# Designing an antibody Fv against phosphoenolpyruvate–glycerone phosphotransferase

The bacterial target: MIGFVVVSHSKELAEAAIHLANEMKKYNFPLINGSGTDGDFLGSNPLIIKEAILKAKTDKGVLIFVDIGSSVLNTQVAIDFLKDEGVDVENIKIADAPLVEGLIAGVAVNDEKADIESVLDELKELKTFSKLTY

The starting Fv: VH: EVQLVQSGAEVKKPGASVKVSCKASGYTFTRYLIHWVRQAPGQGLEWIGGIFTDNGYTFYRRKFQGRVTMTADTSTSTVYMELSSLRSEDTAVYYCARSEEGYLLVFGYWGQGTLVTVSS VL: DVQVTQSPSSLSASVGDRVTITCRSSQSLLLLDWFNPLSWYLHKPGKAPQLLIYEGFILQSGVPDRFSGSGSGTDFTLTISSLQPEDFATYYCQQYLSIPATFGQGTKVEIK

A model of the two together, with the target as the first chain:
């Protein structure tokens, strides 16, 4: 199964999203909060994200769920740090999906047969999903 | 008020080393990264590397890897950049810059610059 | 590495002119269909660079609203709606999608 990391500007938002996803999670795999800084400030820290990725990494890799733009950039920096340290980053990917909807969908499809690309394909549909019927 | 104050100009011979200081004030030093950027005569800006000031973690542009060392002294709120094995093409104005909150590579505050001249 | 290239290399203009500078990236900077990690700086001889714009279009605090940024993906524009005497300088774009941070070669705006 793929390891999951959540990165949000708010550590508390990420904790709540993980709690919600754990209610729907059917399989045992790492689901790590990579959010926050060393203080009480909002934001993200590439070094904290890097350690969270290492904790979550399985033989199938890591999927990272993000909330907004600067979390994406700091996650990419964390991946760059891992690459410079000699870690194989081929299967460390950022999910291009809304944080909450993407995480819930991700935990539902992350089974023993899942791979990074198949889960990313499932998550792409959330970009066009409407919560409102027309 | 955020200020970054750098050490004075240096003249060096090829093969020597130079160490430039950047003293920060007006903010919580350990909360923000410090970067170094240089500009050679007639050239654009070139990013050298950065340091996390709270724990000393560094990351450098590949062409400087092995020649540059950045350190931070939290007791004096000062970052140092040392560049070794100097060459004539290292002649430049060297700037320290502080990142913006939440952005690793957006440089909102800059030091006044330090001219380093490498001549034989 | 991601490279950014500016056009023109220099221009001459008068006070009050509208000035446009372009920046092209070697690859798309667009993230999440809306976020562009591109910044613009102003640099005068003997002075430190000054951040003007980040995220492609967001003005830094204290920067006059005659400055604006636009564009997405690979093509970005800095516009000065009415050039002032203090705006004669060299302008740099910079990408921050990935390490290393890279700057354009600069655009020198000179008094005509």
């Amino acid at each position: 199964m793929i390891g999951f990391v959540v990165v949000s500007h708010s550590k508390e938002l990420a904790e709540a999203a993980i709690h919600l996803a754990n209610e729907m999670k059917k399989y045992n795999f790492p689901l790590i909060n990579g959010s926050g800084t060393d203080g009480d400030f909002l934001g993200s820290n590439p070094l904290i994200i890097k350690e969270a990725i290492l904790k979550a990494k399985t033989d199938k890799g890591v999927l990272i769920f993000v909330d907004i733009g600067s979390s994406v950039l700091n996650t990419q920096v964390a991946i760059d740090f891992l690459k410079d340290e000699g870690v194989d980053v081929e299967n460390i990917k950022i999910a291009d999906a809304p944080l909450v909807e993407g995480l819930i969908a991700g935990v539902a499809v992350n089974d023993e047969k899942a791979d990074i690309e198949s889960v990313l394909d499932e998550l792409k549909e959330l970009k066009t999903f409407s919560k409102l019927t027309y | 008020e955020v200020q970054l104050v750098q050490s004075g100009a240096e003249v060096k011979k090829p093969g020597a080393s130079v160490k430039v200081s950047c003293k920060a004030s007006g903010y919580t030093f350990t909360r923000y990264l410090i970067h170094w950027v240089r500009q050679a005569p007639g050239q654009g800006l070139e990013w050298i590397g950065g340091i996390f000031t709270d724990n000393g973690y560094t990351f450098y542009r590949r062409k400087f890897q092995g020649r540059v060392t950045m350190t931070a002294d939290t007791s004096t709120s000062t970052v140092y950049m040392e560049l070794s094995s100097l060459r004539s093409e290292d002649t430049a104005v060297y700037y320290c810059a502080r990142s913006e909150e939440g952005y690793l590579l957006v440089f909102g505050y800059w030091g006044q610059g330090t001219l380093v001249t490498v001549s034989s | 590495d991601v490279q950014v290239t500016q056009s023109p290399s220099s221009l001459s203009a008068s006070v009050g002119d509208r000035v446009t500078i372009t920046c092209r990236s070697s690859q798309s900077l667009l993230l999440l269909d809306w976020f562009n990690p591109l910044s613009w700086y102003l640099h005068k001889p003997g002075k430190a660079p000054q951040l003007l714009i980040y995220e492609g279009f967001i003005l830094q605090s204290g920067v006059p609203d005659r400055f604006s940024g636009s564009g997405s993906g690979t093509d970005f524009t800095l516009t000065i709606s009415s050039l002032q005497p203090e705006d004669f300088a060299t302008y740099y774009c910079q990408q921050y999608l990935s390490i290393p941070a890279t700057f354009g070669q600069g655009t020198k705006v000179e008094i005509k």

The site centred on a hydrophobic, helical surface formed by target P46, L47, V72, L73, V77 and F81, bordered by acidic D38, D80, E85 and D96. Antibody residues are labelled heavy or light and numbered sequentially along each chain. All structures and binding effects here were computed, not measured in a laboratory.

Each mutant was made from the parent sequence, the best design up to that point. Because edits came in groups, their individual roles are inferences.

## Mutant 1

Were the binder to take on heavy D54N + heavy L104A + light I99V, predicted binding would improve. Heavy N54 hydrogen-bonded to target D38, plausibly relieving repulsion between acids. Heavy A104 largely gave up leucine's packing against target P46 and V77, while the heavy G102 backbone bonded to target N74. Light V99 exchanged target F81 for packing and a backbone hydrogen bond at D80. All three edits were kept.

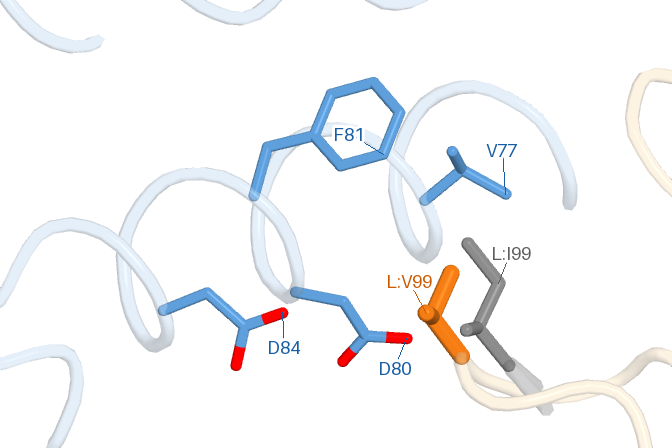
Light I99V near target V77, D80, F81 and D84, with the old side chain gray, the new one orange and target residues blue. Here and below, any dashes link polar atoms that lie close in one sampled model; only those that persist from model to model count as bonds in the text.

## Mutant 2

Here's what light D33K + light W34L did: it sharply lowered predicted affinity. Light D33 had formed a salt bridge with target K127, despite lying near acidic D96, and light W34 had rested against target G69. Charge reversal or loss of the ring may have hurt, but the mutant could not be placed reliably on the target. The parent sequence stood.

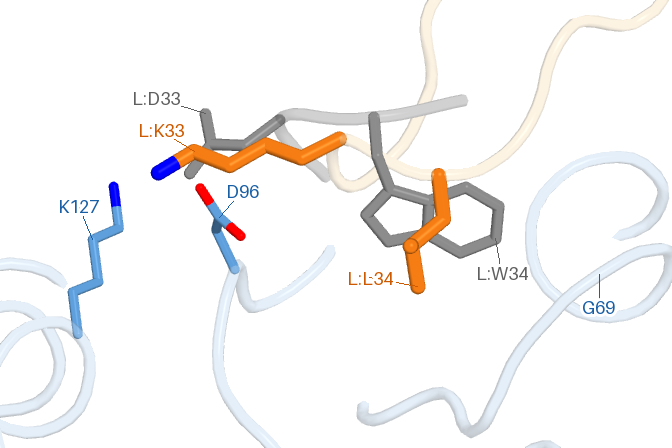
Light D33K + light W34L with target G69, D96 and K127.

## Mutant 3

The modelled grip of the light L32I + light S98R mutant tightened. Serine had only grazed target D80, whereas the long, positive arginine formed a salt bridge with it and lay against target Q76. This may have outweighed its proximity to positive target K83, the retreat of light I32 from target V72 and D96, and the loss of light D33's bridge to target K127. Both edits were carried forward.

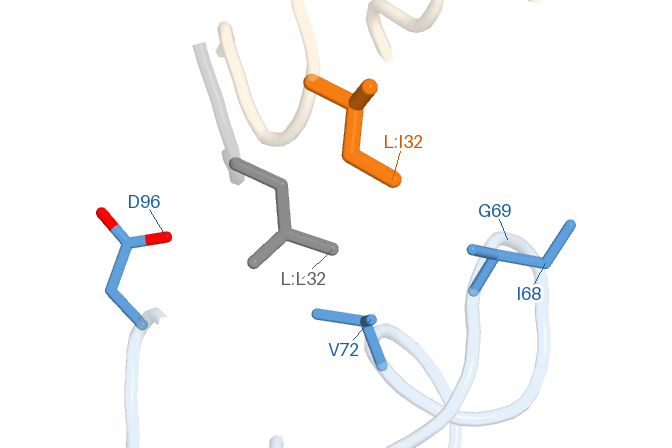
Light L32I with target I68, G69, V72 and D96.

## Mutant 4

With heavy N55D + light W34G + light F35M, the expected result was a large loss of binding. Light F35 had covered target G69 and L73, heavy N55 had brushed target L47, and light W34 no longer had a stable contact. Glycine may have made the light-chain loop too flexible, but no trustworthy complex emerged to explain the loss. The edits were dropped.

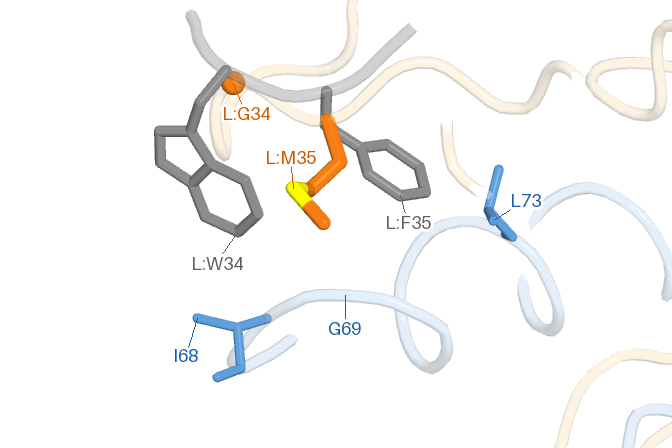
Light F35M + light W34G with target I68, G69 and L73.

## Mutant 5

Heavy N55V + light F35I raised computed affinity. Light I35 retained phenylalanine's contacts with target G69 and L73 and added V72, suggesting that a branched aliphatic side chain suited this nonpolar patch. Heavy V55, like the asparagine before it, only skimmed target L47. This mutant became the parent sequence.

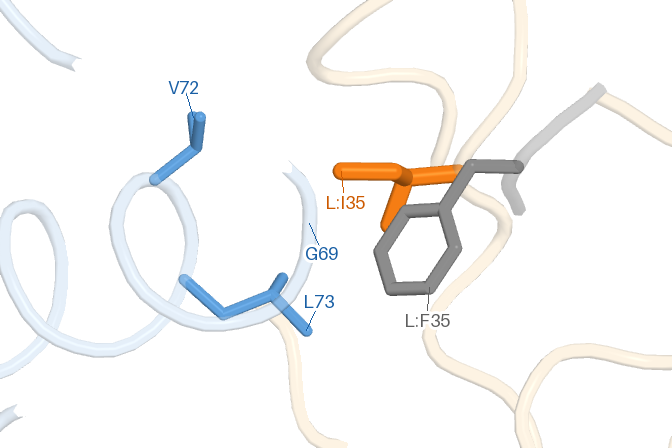
Light F35I with target G69, V72 and L73.

## Mutant 6

The predicted grip of the heavy F52Y + light L31W mutant loosened. Heavy Y52 held target L47 and F81 but lost P46, perhaps because its hydroxyl fitted poorly among hydrophobic residues. The bulky light W31 stayed on target V72 but traded L73 for I94. Neither edit was kept.

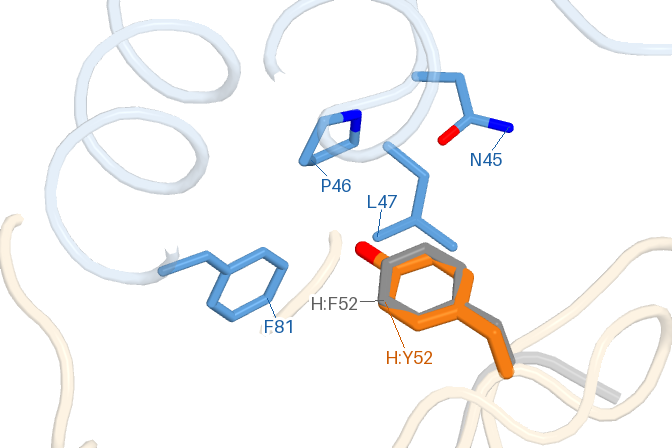
Heavy F52Y with target N45, P46, L47 and F81.

## Mutant 7

Were the binder to adopt heavy F59Y + light L31G + light I35N, modelled binding would weaken. Glycine removed light L31's packing against target V72 and L73, and light N35 also lost target V72. New hydrogen bonds, from heavy Y59 to target D84 and from light N35 to the target G69 backbone, apparently did not repay the lost hydrophobic contact. The parent sequence remained.

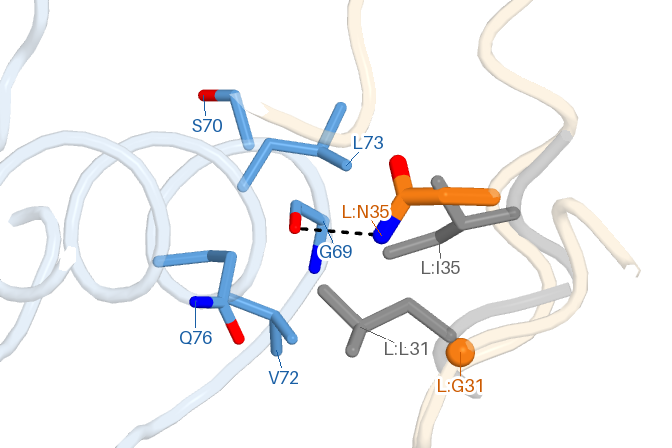
Light I35N + light L31G with target G69, S70, V72, L73 and Q76.

## Mutant 8

Here's what heavy L33I + heavy V106L + light L31T did: it raised predicted affinity. Light T31 kept target V72, although it and light I35 both let go of target L73. Neither heavy position touched the target consistently, before or after. Elsewhere, heavy A104 and L105 settled against target V77 and light I32 reached target D96, so the benefit may have come indirectly through loop adjustment. All three edits entered the parent sequence.

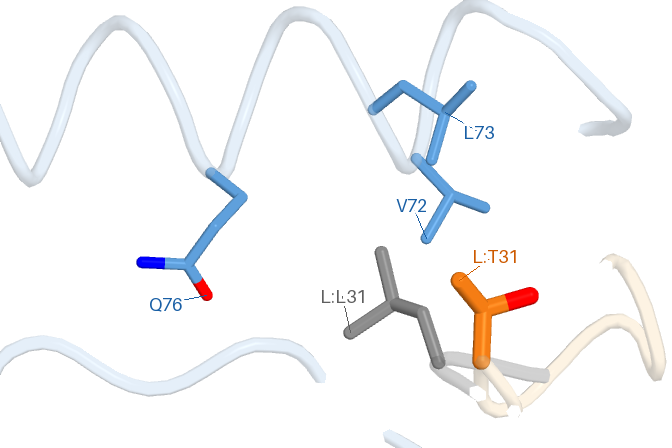
Light L31T with target V72, L73 and Q76.

## Mutant 9

The computed grip of the heavy Y32F + light P37A mutant stayed about the same. Heavy position 32 had no lasting target contact with either ring. Light A37 preserved little of proline's packing against target L73, suggesting that this contact was dispensable. The edits were not retained.

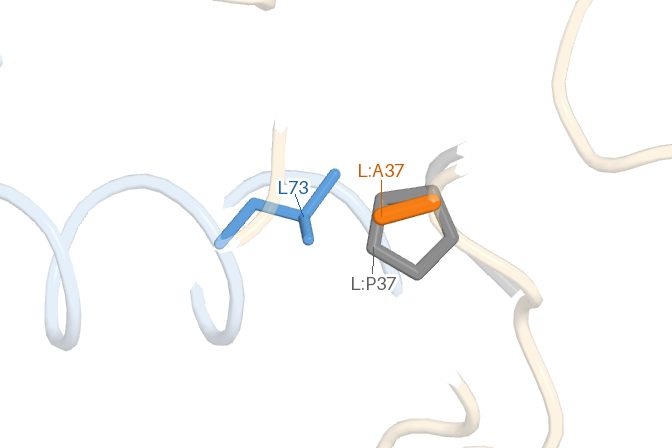
Light P37A with target L73.

## Mutant 10

For light I32K + light R98K, the predicted result was weaker binding. Light K98 still touched target Q76 but lost the D80 salt bridge, so positive charge alone did not reproduce arginine's interaction. Light K32 added target V66 and A95 to the existing V72 and D96 contacts, possibly at the cost of burying a charge among nonpolar groups. Both edits were discarded.

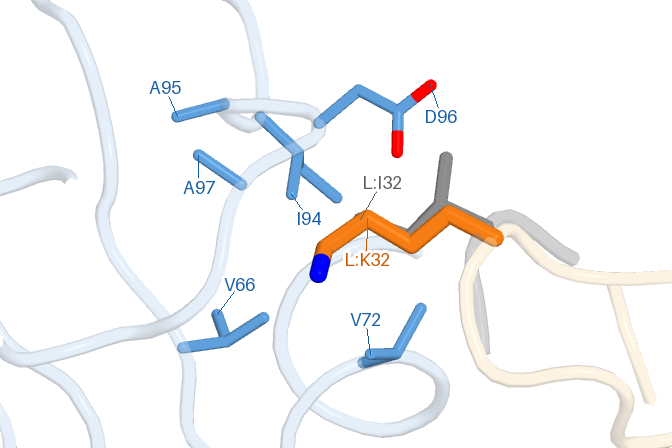
Light I32K with target V66, V72, A95 and D96.

## Mutant 11

Heavy A104V + light R98H left expected affinity essentially unchanged. Light H98 replaced the salt bridge to target D80 with a hydrogen bond and avoided the like-charge pairing with target K83. Heavy V104 kept target V77 and added P46, while heavy L105 lost target V77. These gains and losses may have cancelled, and the parent sequence stood.

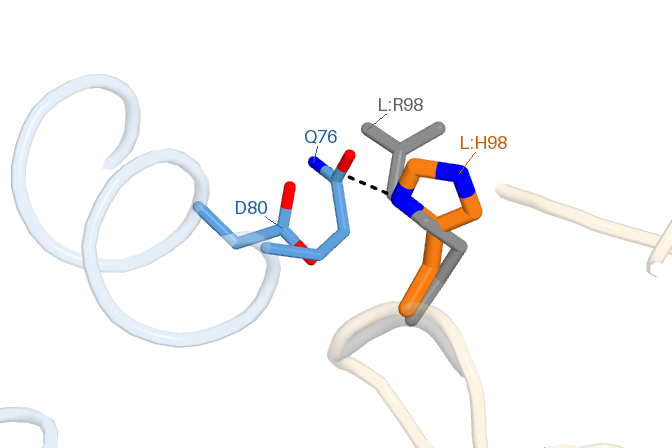
Light R98H with target Q76 and D80.

## Mutant 12

The modelled grip of the heavy R31G + heavy Y57D mutant loosened greatly. Heavy Y57 had spanned target L47, K50 and F81 and hydrogen-bonded to E85, whereas the short aspartate scarcely reached L47 and K50. Glycine also erased heavy R31's contact with target F41. Losing so much packing probably explained the drop, and neither edit was kept.

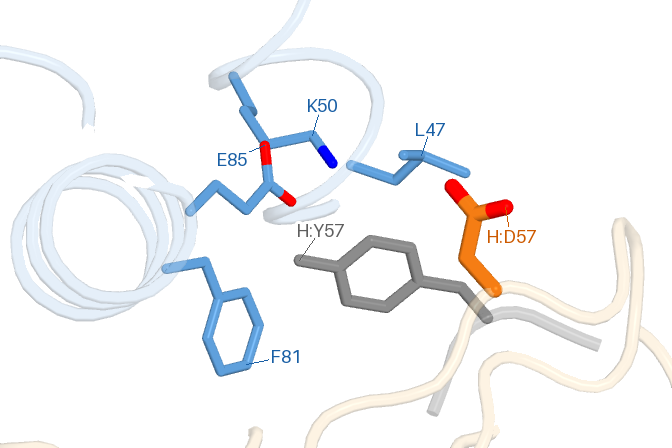
Heavy Y57D with target L47, K50, F81 and E85.

## Mutant 13

Were the binder to take on heavy G102N + light G56A, predicted binding would hardly change. Heavy N102 kept glycine's backbone hydrogen bond to target N74 but lost the one to S70. In an apparently even exchange, it touched target G43 and bonded to the target S44 backbone. Light position 56 remained without a stable contact. The parent sequence was retained.

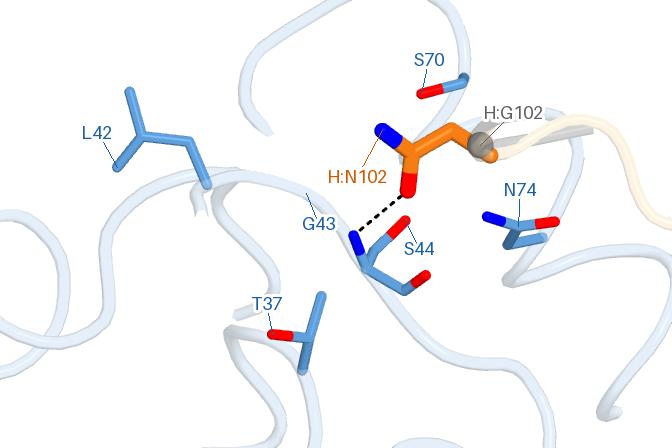
Heavy G102N with target G43, S44, S70 and N74.

## Mutant 14

Here's what heavy A104G + heavy L105Y did: it lowered computed affinity substantially. Both parent residues had leaned on target V77. Heavy Y105 still did, but heavy G104 merely grazed target N74. The missing methyl group, added flexibility or tyrosine's bulk could each have contributed. The edits were dropped.

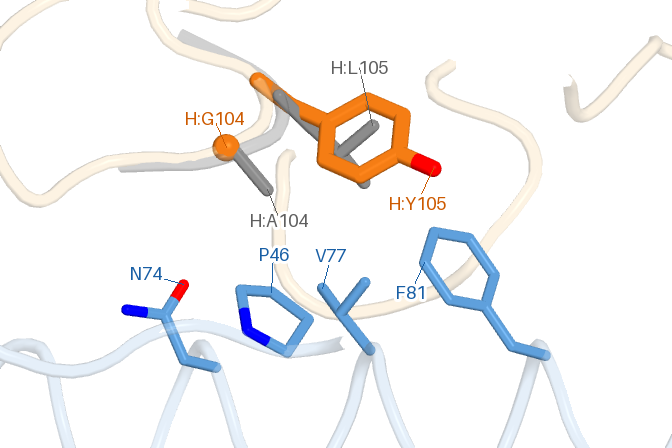
Heavy A104G + heavy L105Y with target P46, N74, V77 and F81.

## Mutant 15

The predicted grip of the heavy Y57E + light I32W + light V99Y mutant loosened markedly. Heavy E57 gained a salt bridge to target K50, but lost F81 and placed negative charge beside E85, tyrosine's former hydrogen-bond partner. Light W32 swapped target D96 for D67, and light T31 and D33 lost target V72, perhaps through crowding. Light Y99's added contacts with target F81 and D84 apparently could not compensate. None of the edits was kept.

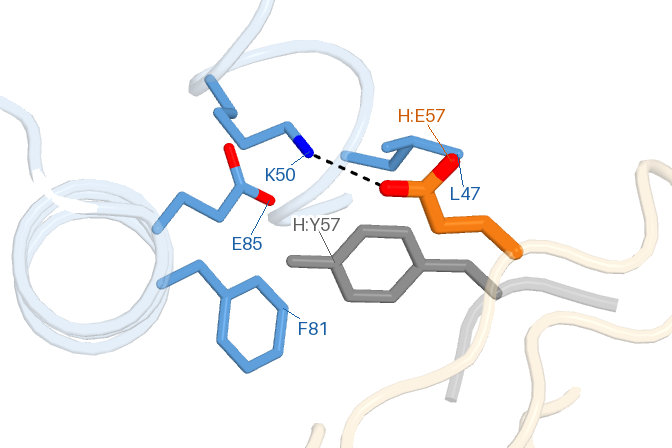
Heavy Y57E with target L47, K50, F81 and E85.

## The resulting design

Mutant 8 was the best overall, with far better predicted binding than the start. Its heavy chain carried L33I + D54N + N55V + L104A + V106L, and its light chain L31T + L32I + F35I + S98R + I99V.

Its sequence: VH: EVQLVQSGAEVKKPGASVKVSCKASGYTFTRYIIHWVRQAPGQGLEWIGGIFTNVGYTFYRRKFQGRVTMTADTSTSTVYMELSSLRSEDTAVYYCARSEEGYALLFGYWGQGTLVTVSS VL: DVQVTQSPSSLSASVGDRVTITCRSSQSLLTIDWINPLSWYLHKPGKAPQLLIYEGFILQSGVPDRFSGSGSGTDFTLTISSLQPEDFATYYCQQYLRVPATFGQGTKVEIK

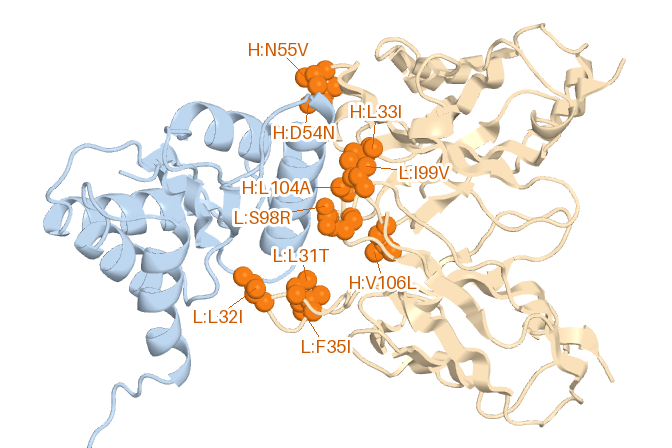
The final complex, with the target pale blue, the binder pale orange and side chains that differ from the start as orange spheres.

## What this target wants from a binder

On the heavy chain, the predictions favored aromatic F52, Y57 and F59 around target F81, with the tyrosine also bonding to target E85, and neutral N54 beside target D38. Target V77 was best served by alanine or valine at heavy 104 next to leucine at heavy 105, while the backbone of heavy 102 held target N74.

On the light chain, they favored compact, branched T31, I32 and I35 around target G69 and V72. Target D80 suited valine at light 99 and a side chain able to bond to it at light 98, arginine or possibly histidine.

Mutants with weaker predicted binding suggested what to avoid: acids at heavy 57, tyrosine at heavy 52, glycine in place of a packing side chain, tryptophan at light 31 or 32, lysine at light 32 or 98, and replacement of light W34. Each warning rests on combined edits, but new polar contacts repeatedly failed to offset lost hydrophobic packing.